# A minibinder against a flavodoxin-like domain-containing protein

Target sequence: MNRAVVYYSLSGNTKEAAKVIARKLGAKIFEIDLVKPLPKNTVRQMIVGGMQSTFGRRPKIKGVPDNIDYYDEIILGMPVWAGMPASPVNTFIKNYGVADKIDAVFTFSGGGDNDRCLLQLSKSLKNLKNQVALADRNSNAAKDNQEKLEKFVMSIK

Starting binder: SEIERKLRFFARELKRLSKGYSREERRRTAEEIARDFYHPLEESYGAPLTPEEVRRKFLALVFS

All structures here were modelled, and the effects on binding are estimates that no experiment has tested.

## The binder's first helix and loops

The Glu13Tyr + Tyr21Ser mutant was predicted to bind far less tightly than its parent, the starting design. Tyr13, in the first helix, lay against target Ile47 and hydrogen-bonded to the backbone of target Ala82. In the following loop, however, Ser21 gave up the old tyrosine's hydrogen bond to target Asn41 and its contact with Val43. Either replacement could have been responsible, and neither was kept.

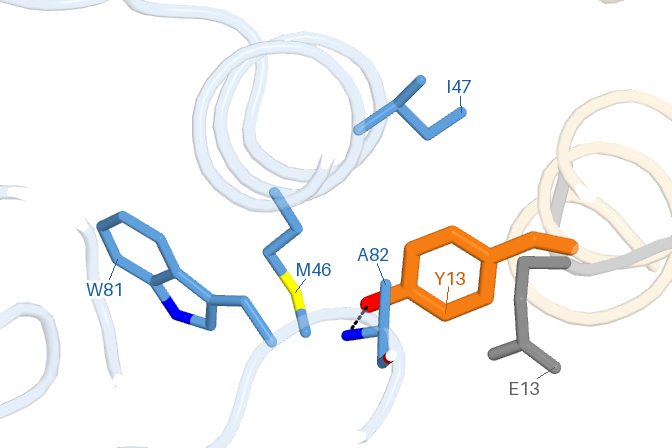
Glu13Tyr beside target Ile47 and Ala82, with the old side chain gray, the new one orange and target residues blue. Here and below, any dashes link polar atoms that lie close in one sampled model; only those that persist from model to model count as bonds in the text.

Taken together, Phe10His + Glu43Asp appeared to favor binding in the models, and this mutant became the parent. His10 stayed against target Gly50, Met51 and Thr54, letting go of Ile47 and Ala82 but forming a hydrogen bond to Thr54. A ring with polar nitrogens plausibly suits a site that contains a hydroxyl. The shorter Asp43 lost the loop's salt bridge to target Arg57, which instead bonded to the backbone of binder Phe37.

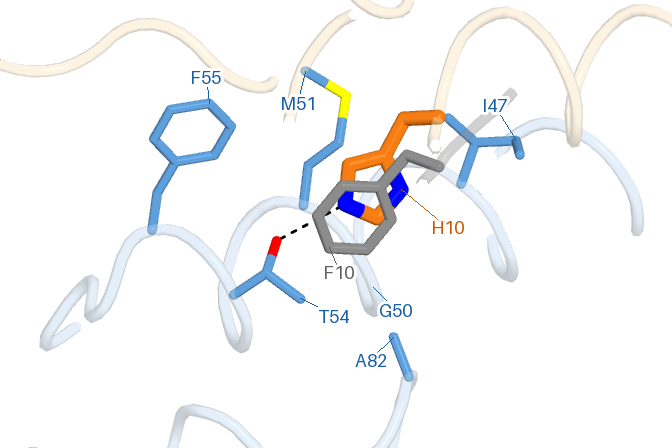
Phe10His among target Gly50, Met51 and Thr54.

## Around the target's arginines

Leu7Val + Glu32Lys + Asp36Asn probably made a worse binder, going by the prediction. Glu32 and Asp36, on the second helix, had both formed salt bridges with target Arg44. Asn36 was neutral and Lys32 brought a positive charge up to the arginine, so electrostatics is the likely explanation, although Val7 also drew back from target Phe55.

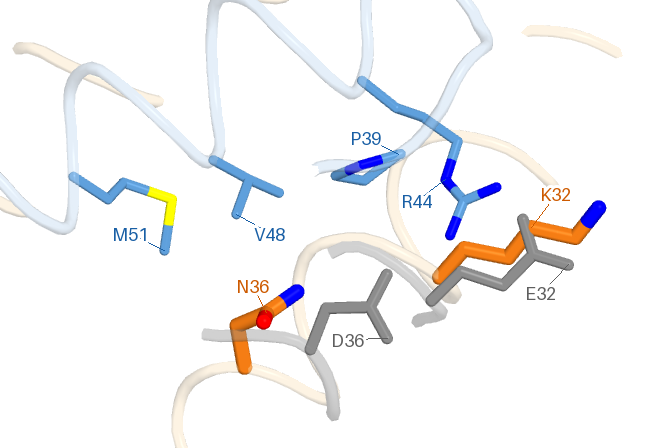
Asp36Asn and Glu32Lys near target Arg44 and Val48.

With Tyr21Ile + Asp43Glu applied, predicted binding was reduced. The restored glutamate bonded to target Arg57 through its backbone without recovering the original salt bridge, and binder Glu42 lost its own bridge to target Arg58. Ile21 lacked even the tyrosine's light contact with target Asn41 and Val43.

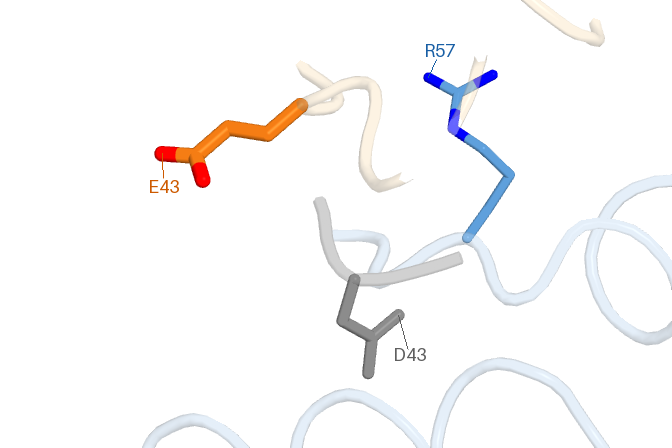
Asp43Glu beside target Arg57, with the old binder superimposed on the new pose.

The Lys6Arg + Glu13Asn + Glu42Ile complex was computed to be less tight than the parent's. Arg6 preserved the lysine's hydrogen bond to the backbone of target Thr54, and position 13 still only grazed target Ile47. The clearest loss was the salt bridge to target Arg58, which an isoleucine at 42 could not make.

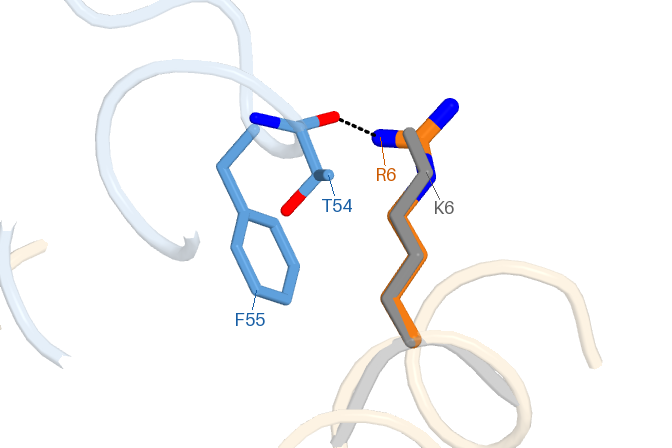
Lys6Arg next to target Thr54 and Phe55.

## Along the target helix

As a pair, Leu14Phe + Leu17Ala appeared to favor modelled binding, and both were carried forward. Phe14 reached target Val43 as well as Ile47, while Ala17 kept Val43 but relinquished Met46 and Ile47. Shifting bulk by one helical turn may have improved the fit to this hydrophobic surface. Farther away, binder Asp36 picked up target Pro39, and binder Tyr38 met target Arg57.

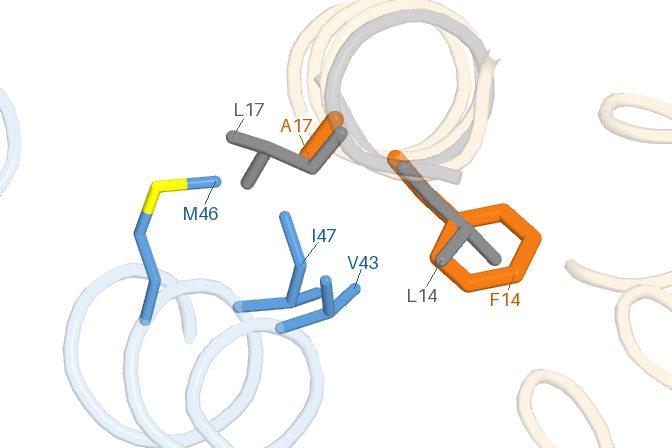
Leu17Ala and Leu14Phe facing target Val43, Met46 and Ile47.

Asp36Pro + Leu41Val was predicted to be a far worse binder. The mutant could not be placed reliably on the target, so its contacts are unknown. Proline removed a carboxylate that had paired with target Arg44 and, lacking a backbone amide hydrogen, may also have disturbed the second helix. Leu41 had only brushed target Lys60.

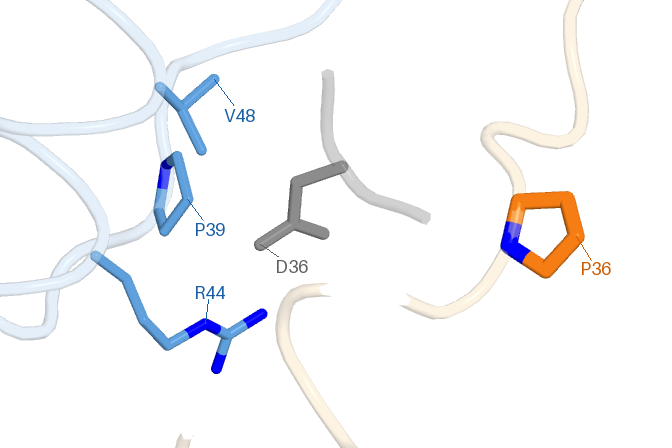
Asp36Pro near target Pro39, Arg44 and Val48, with the mutant laid onto the parent's pose.

With Asp36Val + Phe58Leu, binding was expected to weaken. Val36 still rested on target Pro39 and Val48, but the salt bridges to Arg44 from binder positions 36 and 32 both disappeared. This suggests that packing could not substitute for charge, though Leu58 also lost a faint contact with target Ile47.

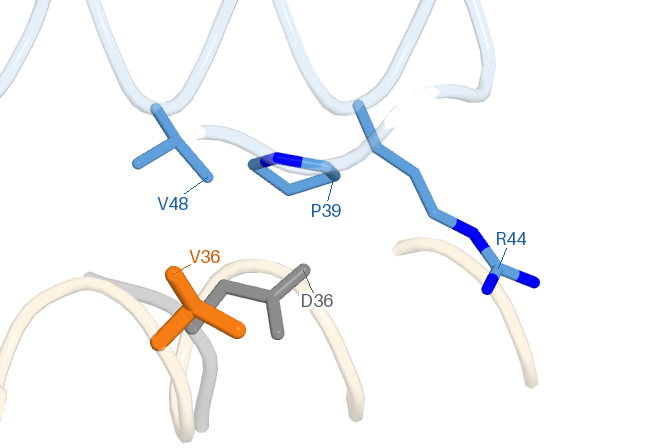
Asp36Val alongside target Pro39, Arg44 and Val48.

## Target Phe55 and the adjoining loop

The Lys6Gly + Leu7Gln mutant was modelled as binding much less tightly than the parent. Lys6 had lain across target Thr54 and Phe55 and bonded to the Thr54 backbone, and glycine kept almost none of this. Gln7 still met target Phe55, but offered the ring a polar partner. Glycine's flexibility may have loosened the first helix too.

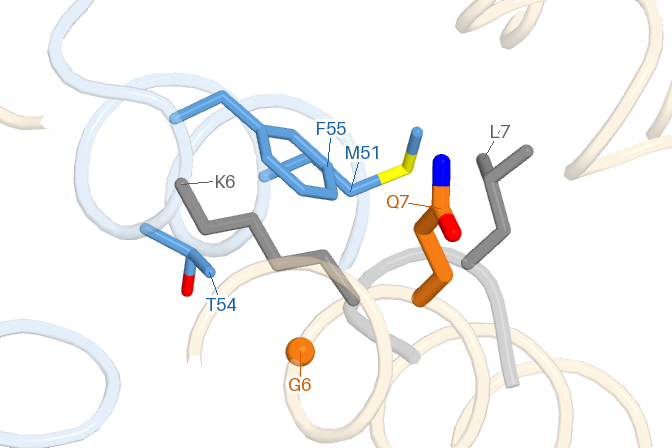
Lys6Gly and Leu7Gln opposite target Met51, Thr54 and Phe55.

In combination, Lys6Arg + Glu42Asn + Gly46Tyr appeared to disfavor predicted binding strongly. Arg6 retained the lysine's contacts, position 42 moved from target Lys36 to Pro59, and Tyr46 scarcely reached target Phe55. Binder Asp43, which in this parent formed a salt bridge with target Arg57, lost it, and binder Tyr38 left that arginine as well. A less well anchored loop may account for the drop.

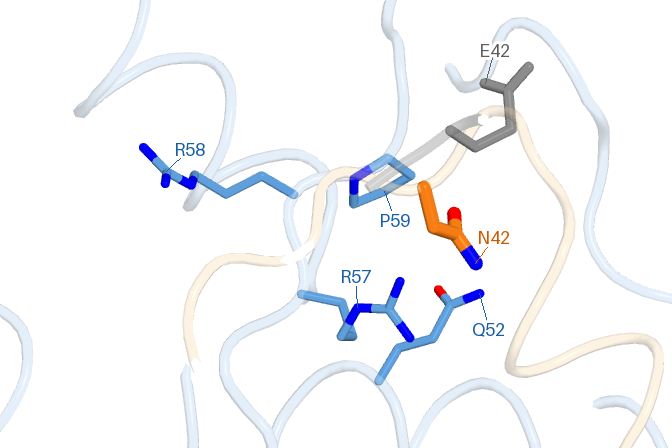
Glu42Asn near target Arg57, Arg58 and Pro59, with the old binder superimposed on the new pose.

Lys6Val + Phe37Val came out of the modelling as probably a worse binder. Phe37 had spanned target Met51, Gln52, Phe55 and Arg57, whereas valine reached only Val48 and Met51. Val6 had no polar group to offer the backbone of target Thr54. Both side chains were presumably too short for their sites.

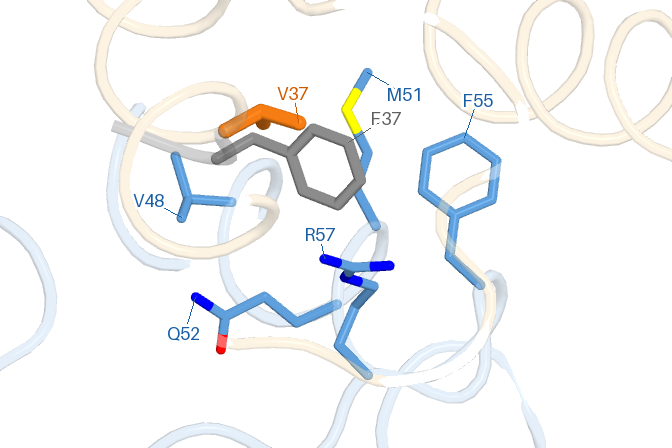
Phe37Val amid target Val48, Met51, Gln52, Phe55 and Arg57.

With Glu13Tyr + Asp43Asn in place, computed binding fell sharply. Asn43 exchanged the salt bridge to target Arg57 for hydrogen bonds with Arg57 and Arg58, while Tyr13 settled against target Met46 and Ile47. The missing charge may have mattered, but this was also the second time that added contact from Tyr13 accompanied a large loss.

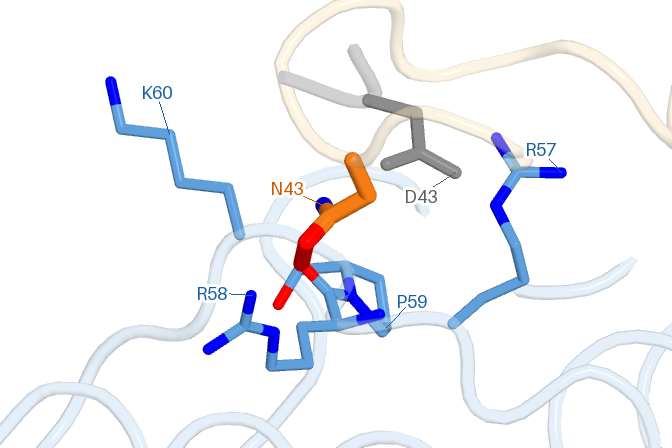
Asp43Asn beside target Arg57, Arg58, Pro59 and Lys60.

## The face of the binder's first helix

The Glu13Leu + Phe14Leu + Ala17Lys mutant was predicted to bind more tightly, and it became the parent. Leu13 sat against target Ile47, which the glutamate had hardly reached, while the restored Leu14 receded from the surface. Lys17 lay along target Val43 and Met46, probably using the hydrocarbon part of its side chain. Binder His39 also gained a hydrogen bond to target Arg57, so the benefit cannot be assigned to any one contact.

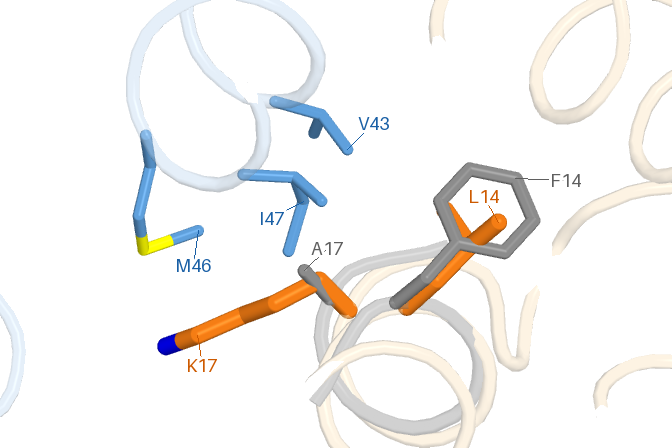
Ala17Lys and Phe14Leu facing target Val43, Met46 and Ile47.

Together, Lys6Arg + Leu13Ala appeared to disfavor binding heavily in the models. Ala13 was too small to maintain the packing against target Ile47, a plausible cost. Arg6 kept its backbone partner at target Thr54 but no longer nestled against that residue, and binder His39 lost its hydrogen bond to target Arg57.

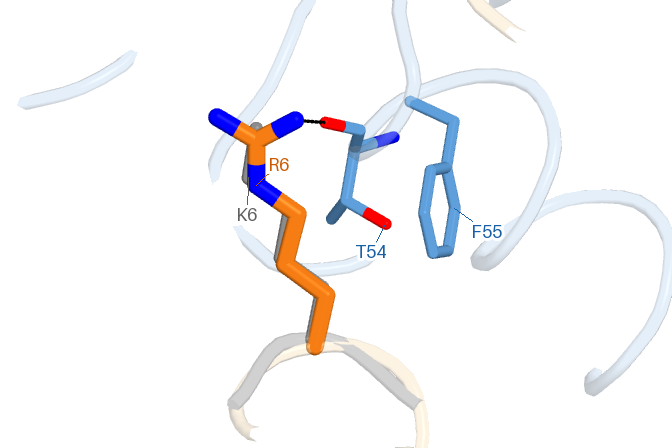
Lys6Arg with target Thr54 and Phe55.

Lys6Arg + Pro51Glu was, by prediction, a much worse binder. The local contacts do not explain this, since Arg6 matched the lysine's and position 51, in the third helix, stayed clear of the target. The bond from binder His39 to target Arg57 vanished again. Every mutant containing Lys6Arg had fared worse, although it was never tested alone.

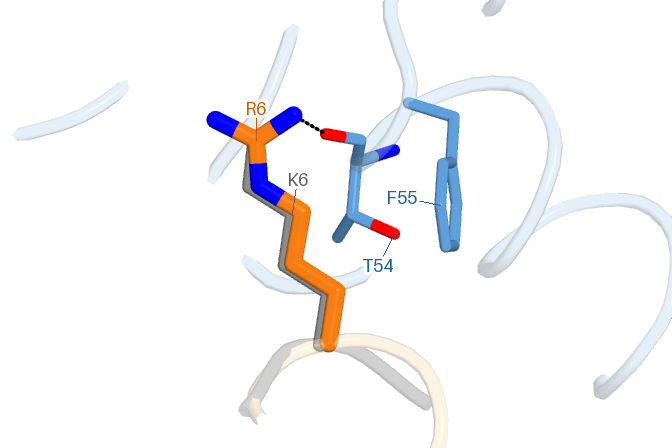
Lys6Arg alongside target Thr54 and Phe55.

With Arg8Leu + Tyr21Met applied, expected binding was greatly reduced. Position 8 had no lasting contact before or after, and Tyr21 had merely skimmed target Val43, which Met21 did not hold. The effect may have been indirect, because binder His39 came away from target Arg57 and binder Leu41 from target Phe55.

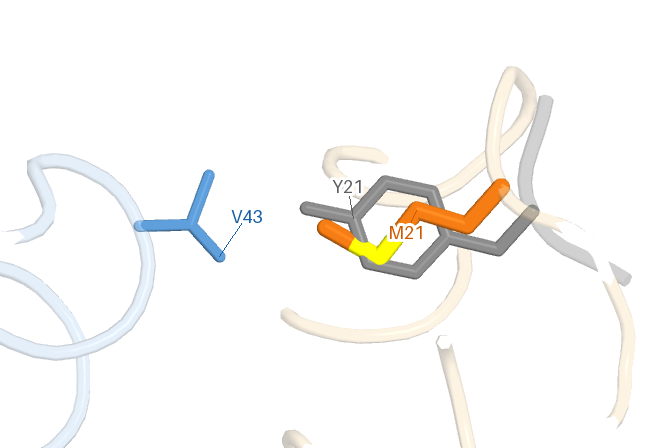
Tyr21Met near target Val43.

The His10Phe + Lys17Met complex was predicted to be far less tight than the parent's. Both new side chains reached target Ile47, and Phe10 regained target Ala82, but the hydrogen bonds from binder His10 to target Thr54 and from binder His39 to target Arg57 were gone. Alongside the earlier gain with Phe10His, this suggests that a polar partner for Thr54 was worth more than extra hydrophobic contact.

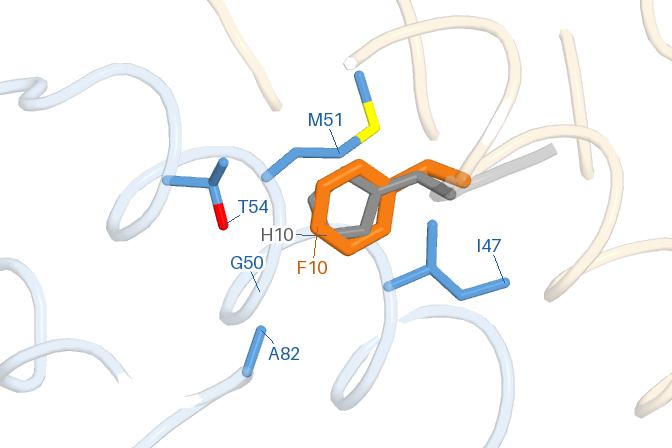
His10Phe among target Ile47, Gly50, Met51, Thr54 and Ala82.

## The interface as a whole

The best design carried Phe10His + Glu13Leu + Leu17Lys + Glu43Asp relative to the start. It was predicted to bind far better than the starting design, through a confidently modelled interface.

Final binder: SEIERKLRFHARLLKRKSKGYSREERRRTAEEIARDFYHPLEDSYGAPLTPEEVRRKFLALVFS

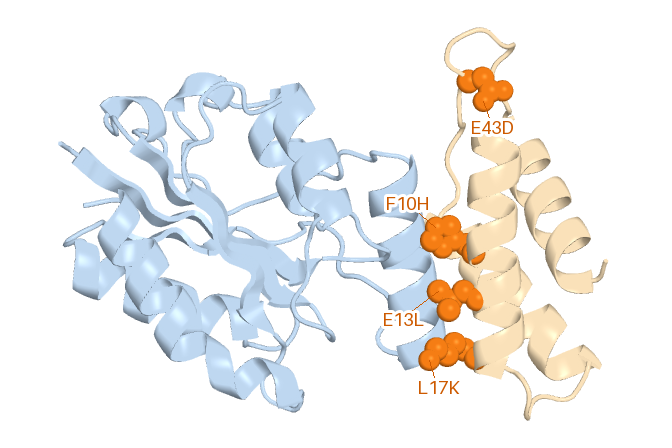
The final complex, with the target pale blue, the binder pale orange and side chains that differ from the start as orange spheres.

Because replacements always came in groups, preferences at single positions remain inferences. The predictions favor a binder that covers the target's hydrophobic helix: leucine at 13 and isoleucine at 33 against target Ile47, a long side chain such as lysine at 17 across target Val43 and Met46, and Leu7, Leu41 and a large aromatic at 37 around target Phe55.

Around that core, they favor lysine at 6 and histidine at 10 bonding to target Thr54, acids at 32 and 36 facing target Arg44, and a loop carrying His39 and Asp43 that keeps hold of target Arg57. They argue against removing or reversing those negative charges, shrinking positions 6 or 37, putting glycine or proline into the contact helices, and using arginine at 6 or tyrosine at 13. They also favor keeping Tyr21, since every mutant that replaced it fared worse, however light its contact had become.